Researcher: The target is a DUF6036 domain-containing protein from an Aerophobetes bacterium: MNLDMKSVKRELLNLKRIGNRWERRLFFAAIISEFLQKKHQMDLVVVGGNAVEFYTLGSYSTEDIDIVVTNFGIVENLLQYLDFEKIDRIWYREDIDISIDPVGSELAGDPKRVSRVSIKDKTVQVIGLEDIIVDRLNALIHWKSEQDGLWAQEIVAIHQEDIDWKYLEQRCKKKQVTSALEEIKEKIKPEDERI

The starting nanobody, numbered sequentially along its chain, is: QVQLQESGGGLVQAGGSLRLSCAASGSIFSMLRAGWYRQAPGKQRELVAHSTSEIIMSYADSVKGRFTISRDNAKNTVYLQMNSLKPEDTAVYYCNARFRDADGGISKYWGQGTQVTVSS

Co-folded model of the target and the binder:
């Protein structure tokens, strides 16, 4: 019997107290993240669409929680214990409406730039602001996803005061998406300092 | 359309506490991210804390454990409880918030700032 896993299963009951679905998904990721850190000294980073959902303040809608962890087997063992069903690569549990996808073992970005986010009494790591912008611009340019370009634009519009522009520009150059970033900069009005 | 007004600044001795408030008024559909930045003389403005929702918060490392951000969406108000103040916290504190417009756009606003001075 694993008492730490039982504690996680008990914590899942608290998910129903969160009415907002994107906050609920983030809180689930935080529950899992704290278990992995305490039991296995393993970091979890939320990436992909769920990170877009966070940075767009819930305007973006996604079904899956995409995570980066160094050992998929540990996470998958926990999810199996938590009564998740695996369909292809994705783990799903219908009664709580949570889908989770361990999508990689290496962060496509700078681990030192992750956002540490407090949600209720827990913390979770989310891919850094600049790195999620690059991720969405990469989808626009190299996968021809026009909608993801619009989401990159929204993220920039919401968070432009917090962007490390030198880092973002360097990353965009490496990913060959500089032209997309420049188009966004032209579309976004400067902060209006006049009242 | 929206105005932000900070209050609660002032002079306080090191180790003391202050509570800042930022009230939003005007045509508001919904408040998105809201938070506090600060700027000391001769330095760049830096993030202090922001609130993405009533339960999701982020803090600068330099204030974590000492400052607490909260918000009341019904009043369109953001608060910053500042405890264990240090002389290094001396700055003008600015409220910053983003609002969803009725047409789905995002508008952002800055307050005028409130001075916080922490004496030794």
């Amino acid at each position: 019997m694993n008492l730490d896993m039982k504690s996680v299963k008990r914590e899942l009951l608290n998910l129903k107290r969160i009415g907002n679905r994107w906050e609920r998904r983030l809180f689930f990721a935080a529950i899992i993240s704290e278990f992995l850190q305490k039991k296995h000294q393993m970091d979890l980073v939320v990436v992909g669409g769920n990170a877009v959902e966070f940075y767009t303040l819930g305007s973006y809608s996604t079904e899956d929680i995409d995570i980066v962890v160094t050992n998929f087997g540990i996470v998958e063992n926990l999810l199996q214990y938590l009564d998740f069903e695996k369909i292809d690569r994705i783990w799903y549990r219908e009664d709580i409406d949570i889908s989770i996808d361990p999508v990689g073992s290496e962060l496509a970005g700078d681990p030192k730039r992750v956002s540490r986010v407090s949600i209720k009494d827990k913390t979770v790591q989310v891919i850094g602001l600049e790195d999620i912008i690059v991720d969405r611009l990469n989808a626009l340019i190299h996968w021809k996803s026009e909608q993801d370009g619009l989401w990159a634009q929204e993220i920039v519009a919401i968070h432009q005061e917090d962007i490390d522009w030198k880092y973002l520009e360097q990353r965009c150059k490496k990913k060959q998406v500089t032209s997309a970033l420049e188009e966004i900069k032209e579309k976004i009005k400067p902060e209006d300092e006049r009242i | 359309q929206v105005q932000l007004q900070e209050s609660g600044g002032g002079l306080v001795q090191a180790g003391g506490s202050l509570r800042l408030s930022c009230a939003a008024s005007g045509s508001i559909f919904s408040m998105l991210r809201a938070g506090w930045y600060r700027q000391a003389p001769g330095k760049q403005r830096e993030l202090v804390a922001h609130s993405t929702s009533e339960i999701i918060m982020s803090y600068a490392d330099s204030v974590k454990g000492r400052f607490t951000i909260s918000r009341d969406n019904a009043k369109n108000t953001v608060y910053l409880q500042m405890n264990s103040l240090k002389p290094e916290d001396t700055a003008v504190y600015y409220c910053n918030a983003r609002f969803r417009d009725a047409d789905g756009g995002i508008s952002k606003y800055w307050g005028q700032g409130t001075q916080v001075t922490v004496s030794s």

Modeller: Every structure and binding outcome here comes from computation rather than experiment.

Researcher: If the I56Q variant in CDR2 were built, would it bind better than the starting template?

Modeller: Probably not; it is predicted to fall far short. The binder's Ile56 rests against the target's Trp22, Leu26 and Ile119. With glutamine, no reliable binding pose emerges, which suggests this hydrophobic patch cannot accommodate a polar amide.

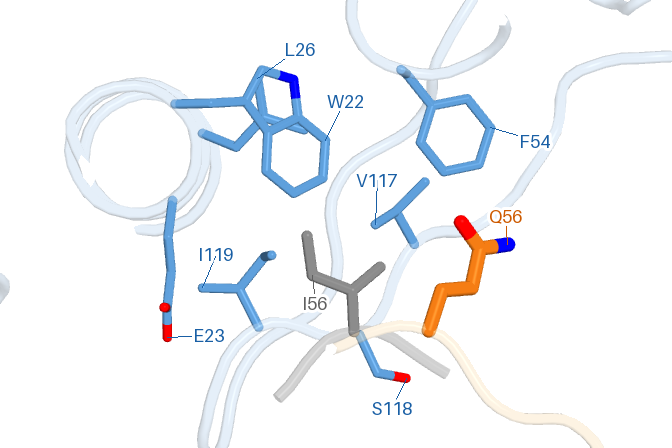
I56Q near the target's Trp22, Leu26 and Ile119, with the old side chain gray, the new one orange and target residues blue. Only one of the repeated predictions is pictured each time, with dashes for its possible hydrogen bonds; the text counts only contacts that most of the models share.

Researcher: Does T52K, also in CDR2, leave affinity intact?

Modeller: No, predicted affinity drops sharply. Thr52 lies against the target's Leu57, whereas the lysine variant has no convincing pose. Burying a charge in such nonpolar surroundings is probably costly.

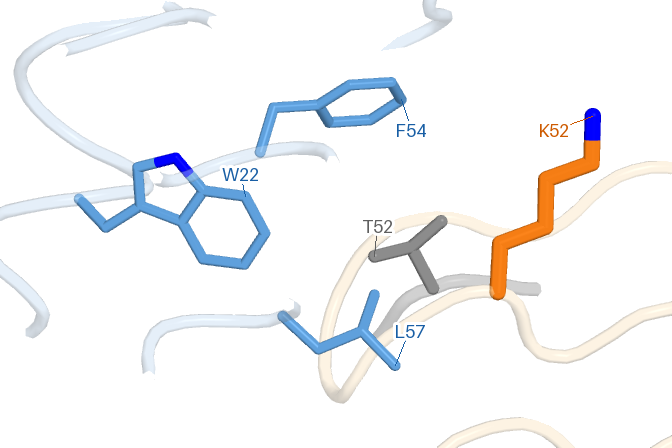
T52K beside the target's Trp22, Phe54 and Leu57.

Researcher: Any binding benefit from S58V in CDR2?

Modeller: Yes, a large predicted benefit. Ser58 only grazes the target's Arg116 and Val117, while valine nestles against Val117. Valine is hydrophobic and favors extended backbones, so it plausibly suits this spot beside a target strand. The binder's Lys108 also gains a hydrogen bond to the backbone of the target's Ala157. S58V enters the template.

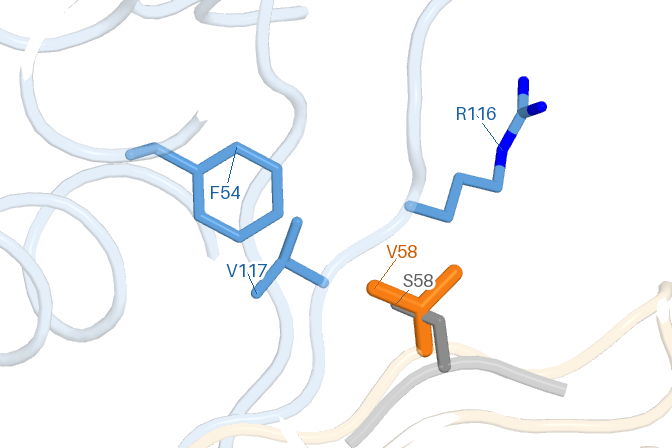
S58V with the target's Phe54, Arg116 and Val117.

Researcher: Does I106R in CDR3 reduce affinity?

Modeller: Yes, greatly, by the predictions. Ile106 leans on the target's Ile158. Arginine trades that for a hydrogen bond to the target's Ser59 and a salt bridge with Glu154. Meanwhile the binder's Arg100 loses its own bond to Ser59, Arg98 its salt bridge with the target's Glu161, and Leu32 its contact with Leu57. The new polar links apparently cannot repay those losses.

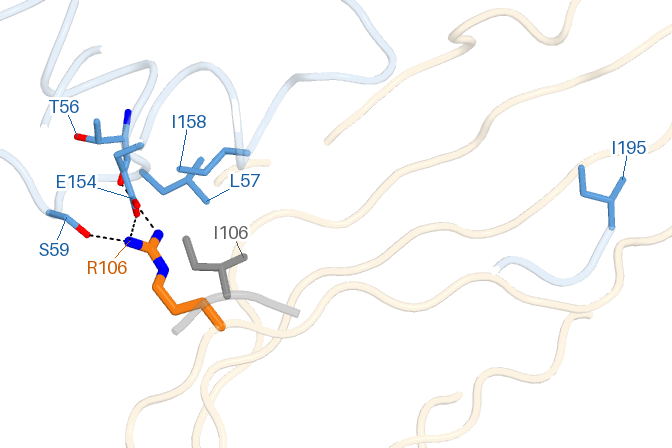
I106R among the target's Ser59, Glu154 and Ile158.

Researcher: Would an S53R variant, edited in CDR2, beat the template?

Modeller: Probably not; it is computed to be far worse. Ser53 hydrogen-bonds to the target's Glu23. Arginine instead lies along the target's Trp22 and bonds to the backbone of Leu57. The binder's Asp61 gains a salt bridge with the target's Arg116, but Ile56 comes away from the target's Ile119, so the long side chain may disturb the loop's fit.

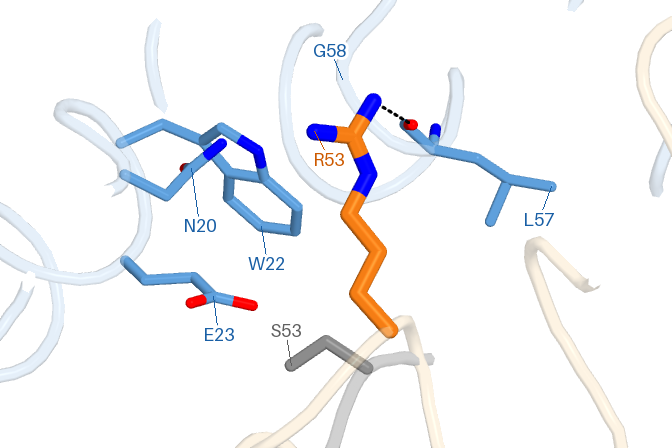
S53R near the target's Trp22, Glu23 and Leu57.

Researcher: Is affinity preserved with T52Y?

Modeller: It actually increases in the predictions. In this template Thr52 touches the target's Trp22, while tyrosine reaches Phe54, Leu57 and His159. The ring probably covers this largely nonpolar surface better. The binder's Arg33 and Arg98 gain packing with the target's His159 and Ile158, respectively, and Arg100 pairs with Glu154, although the binder's Leu32 and Lys108 lose their contacts with Leu57 and Ala157. The template now carries S58V and T52Y.

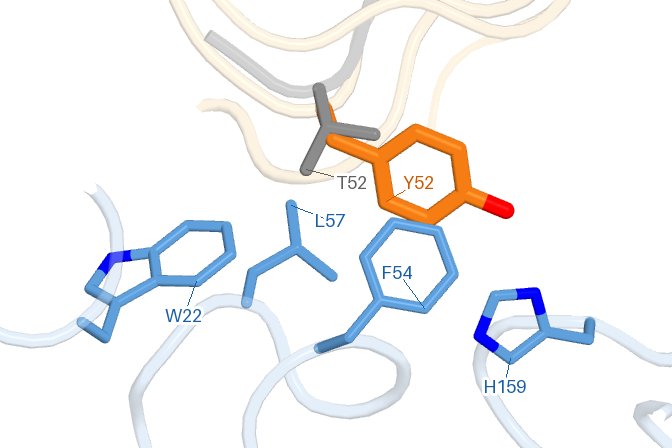
T52Y with the target's Trp22, Phe54, Leu57 and His159.

Researcher: Any gain from Y52N at that position?

Modeller: None; it is a predicted liability. Asparagine keeps the target's Leu57 but no longer reaches Phe54 or His159. The binder's Ile106 picks up the target's Glu154, while Val58 slips off Val117. This supports the idea that the ring's size and hydrophobic surface matter, and Tyr52 stays.

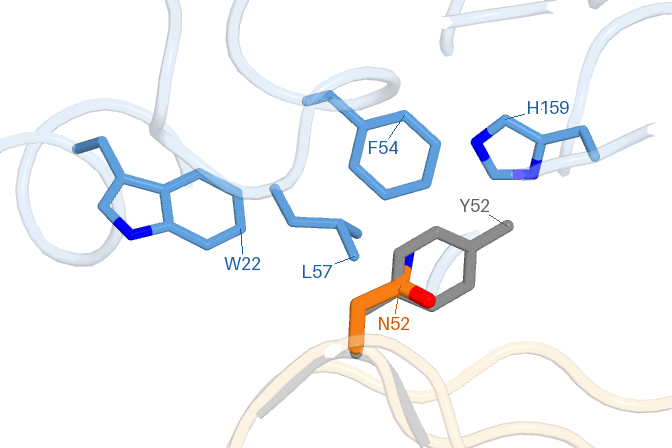
Y52N beside the target's Phe54, Leu57 and His159.

Researcher: Does R33Y in CDR1 weaken binding?

Modeller: No, predicted affinity stays about the same. Arg33 hydrogen-bonds to the target's His159 and the Ile158 backbone, and forms a salt bridge with Asp162. Tyrosine merely brushes Leu57 and Asp162. However, the binder's Arg98 takes over that salt bridge and Lys108 regains its bond to the target's Ala157, which may compensate. The template keeps Arg33.

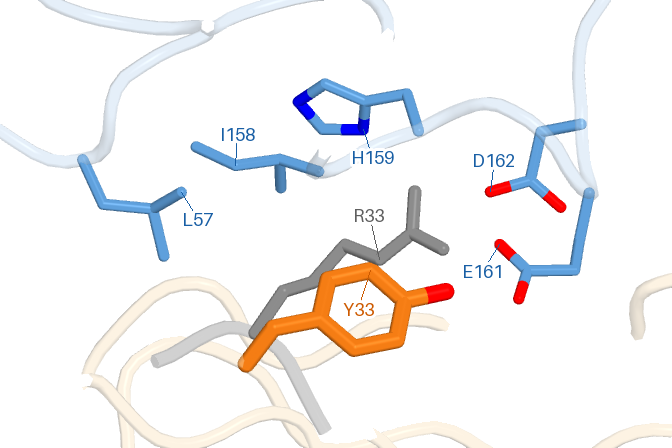
R33Y near the target's Leu57, Ile158, His159 and Asp162.

Researcher: Would building in E54D, back in CDR2, improve on the template?

Modeller: Probably not; the two are predicted to be even. Either acid only skims the target's Glu23, so shortening the side chain likely matters little. The binder's Tyr37 gains contact with the target's Glu161 as Lys108 lets go of it. The edit is not kept.

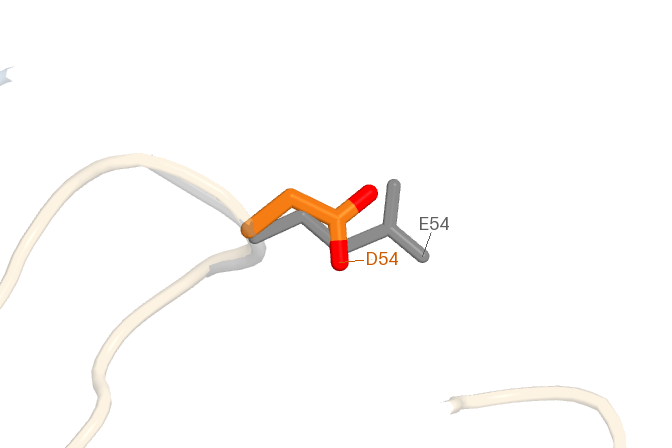
Close-up of E54D, with no target residue near enough to be drawn.

Researcher: Does affinity hold up with Y109L in CDR3?

Modeller: Yes, it is modelled as essentially intact. Tyr109 hardly reaches the target's Glu193, and leucine has no consistent target contact, so the position looks peripheral. Nearby, the binder's Lys108 shifts its packing from the target's Glu161 to Glu191, and Ile106 meets Glu154. The template is unchanged.

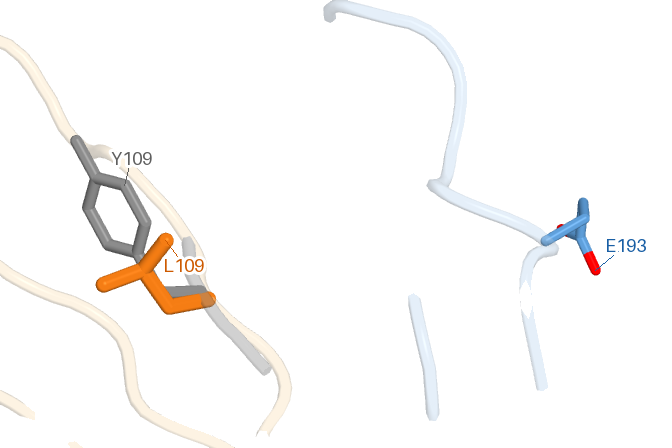
Y109L near the target's Glu193.

Researcher: Any benefit from S53R now that the template has Tyr52?

Modeller: None; predicted binding is weaker. This time arginine replaces serine's hydrogen bond with a salt bridge to the target's Glu23, and also lies against Asn20 and Trp22. Despite a few gains elsewhere, the binder's Arg33 and Tyr52 lose packing with the target's His159, and Ile56 again leaves Ile119. Even with a charge partner, arginine seems too bulky here.

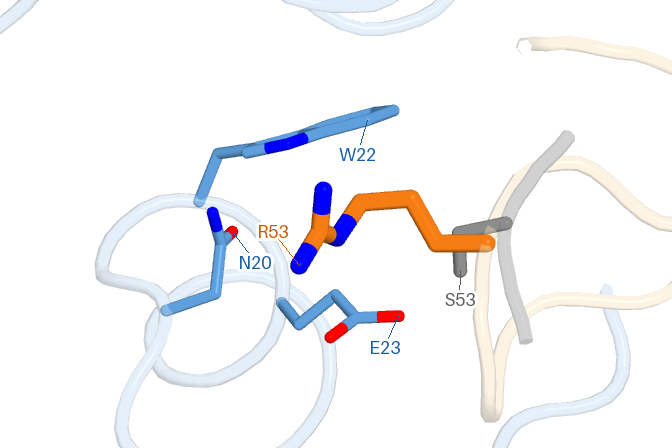
S53R with the target's Asn20, Trp22 and Glu23.

Researcher: Does V58I lower affinity?

Modeller: No, the prediction leaves it about level. Isoleucine retains valine's contact with the target's Val117 and extends to Phe54, while the binder's His50 gains a hydrogen bond to the target's Asp162. Either branched hydrophobic residue appears sufficient, and Val58 remains.

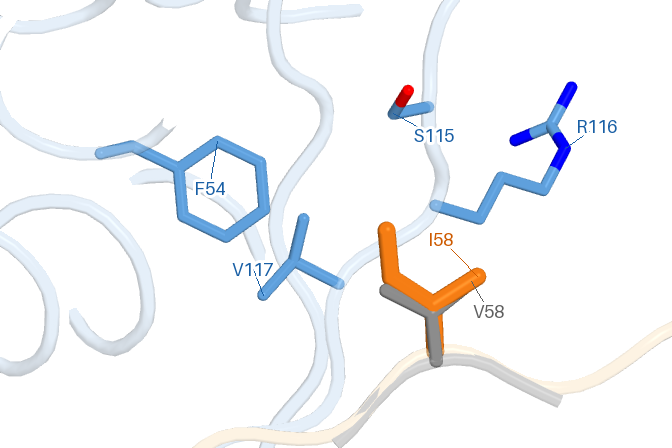
V58I beside the target's Phe54 and Val117.

Researcher: Would an I55F variant, in CDR2, outdo the template?

Modeller: Probably not; it is expected to fall short. Ile55 fits among the target's Ile18, Glu23, Ile119 and Lys120. Phenylalanine keeps the backbone-to-backbone hydrogen bond with Lys120 but loses the side-chain packing. A flat, rigid ring is presumably the wrong shape for this niche.

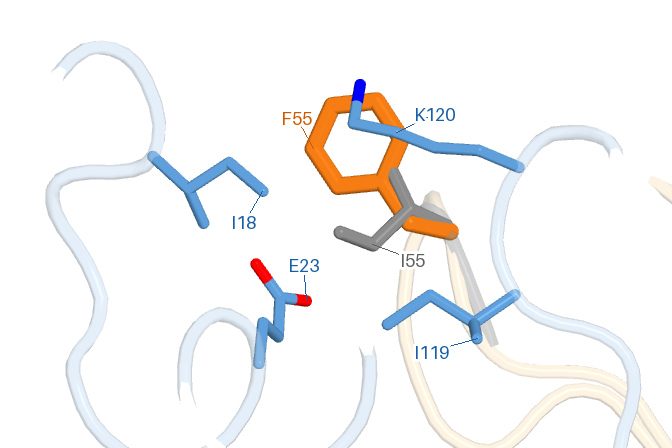
I55F among the target's Ile18, Glu23, Ile119 and Lys120.

Researcher: Does I55S leave affinity intact?

Modeller: No, computed affinity drops. Serine keeps the same backbone bond and adds a hydrogen bond to the target's Glu23, but gives up isoleucine's packing. The binder's Lys108 also loses its salt bridge with the target's Glu161. Both substitutions at 55 suggest that filling the niche matters, so Ile55 stays.

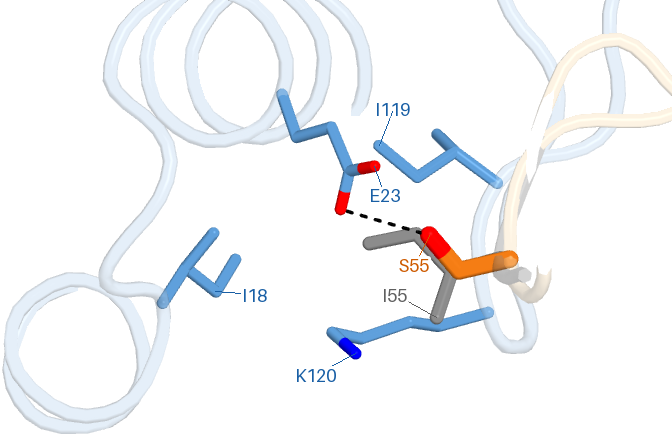
I55S with the target's Ile18, Glu23, Ile119 and Lys120.

Researcher: Any advantage from L32R in CDR1?

Modeller: None; it is predicted to hurt. Leu32 only grazes the target's Leu57 in this template, and arginine makes fuller contact. But the binder's Arg33 loses packing with the target's His159, and Arg98 with Ile158. Another positive charge near those arginines may unsettle them.

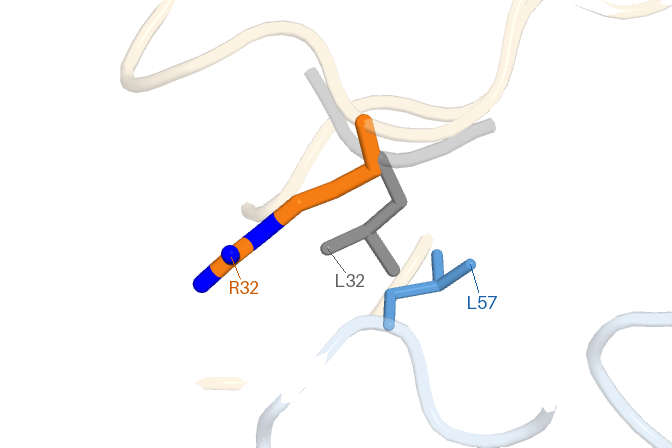
L32R beside the target's Leu57.

Researcher: Does I56W reduce affinity?

Modeller: Yes, predicted affinity falls steeply. Here Ile56 is surrounded by the target's Trp22, Glu23, Leu26, Phe54 and Ile119. With tryptophan the binder shifts its pose, and the ring lands against the target's Phe54, Tyr55, Ser115 and His159. The binder's Arg33 and Tyr37 lose their hydrogen bonds to His159 and Asp162, and its Glu54 approaches the like-charged Glu23 of the target. The pocket seems to limit size as well as polarity.

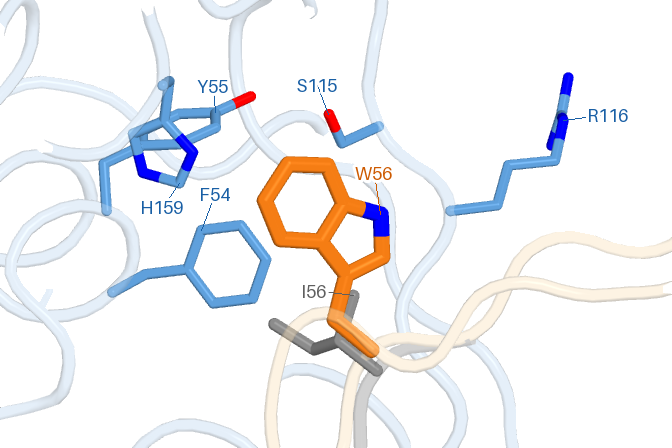
I56W near the target's Phe54, Tyr55, Ser115 and His159, with the old binder overlaid on the new pose.

Researcher: If the R98W variant in CDR3 were built, would it beat the template?

Modeller: Most likely, yes; it is predicted to bind better. Arg98 touches the target's Ile158, bonds to its backbone and forms a salt bridge with Glu161. Tryptophan gives up those polar links and spreads across Leu57, Ala157, Ile158 and Ile195. The binder's Ile106 also reaches Ile195, and Asp101 pairs with the target's Arg194, though Arg100 loses its salt bridge with Glu154. The broad ring probably helps by joining a hydrophobic patch to the target's C-terminal tail. R98W joins the template.

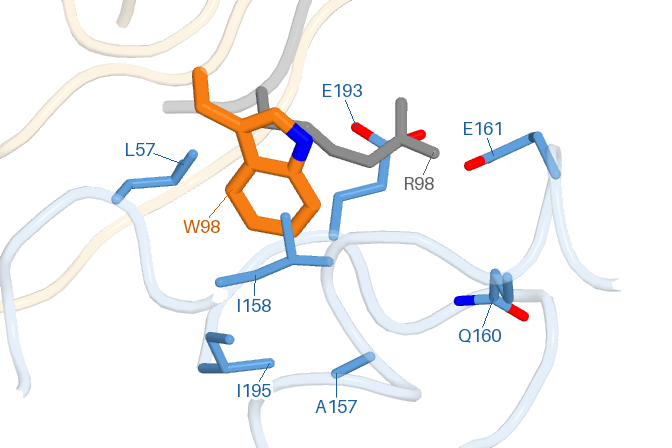
R98W among the target's Leu57, Ala157, Ile158, Glu161 and Ile195.

Researcher: Which design comes out best overall?

Modeller: The one combining S58V, T52Y and R98W, which has a confidently modelled interface and is predicted to bind far better than the start: QVQLQESGGGLVQAGGSLRLSCAASGSIFSMLRAGWYRQAPGKQRELVAHSYSEIIMVYADSVKGRFTISRDNAKNTVYLQMNSLKPEDTAVYYCNAWFRDADGGISKYWGQGTQVTVSS

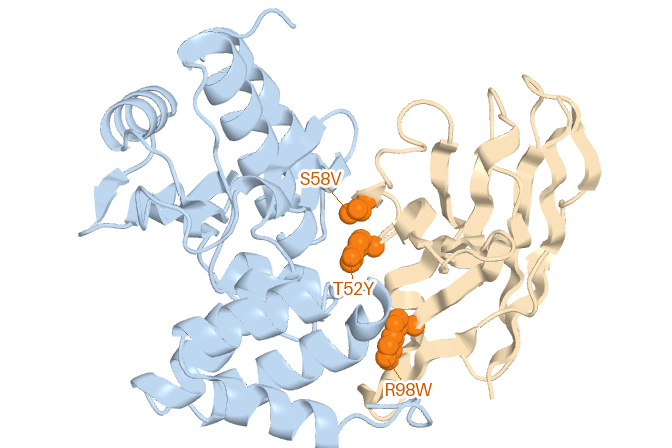
The final complex, with the target pale blue, the binder pale orange and side chains that differ from the start as orange spheres.

Researcher: What does this target want from a binder?

Modeller: The predictions favor well-fitted hydrophobic side chains. In CDR2, they favor isoleucine at 55 and 56 against the target's Ile119 and its neighbors, valine or isoleucine at 58 against Val117, and tyrosine at 52 over Phe54 and Leu57. Between these, a small serine at 53 bonds to the target's Glu23, and the backbones of binder residues 55 and 57 pair with the target's Lys120 and Ser118.

In CDR3, they favor tryptophan at 98 and isoleucine at 106, covering the target's Ile158 and Ile195. The binder's Arg33, Tyr37 and Lys108 meet the acidic Asp162 and Glu161, though positions 33, 54 and 109 each tolerate the substitution tried.

They disfavor polar or aromatic replacements at 55 and 56, lysine or asparagine at 52, and arginine at 32, 53 or 106, even where it brings a new salt bridge.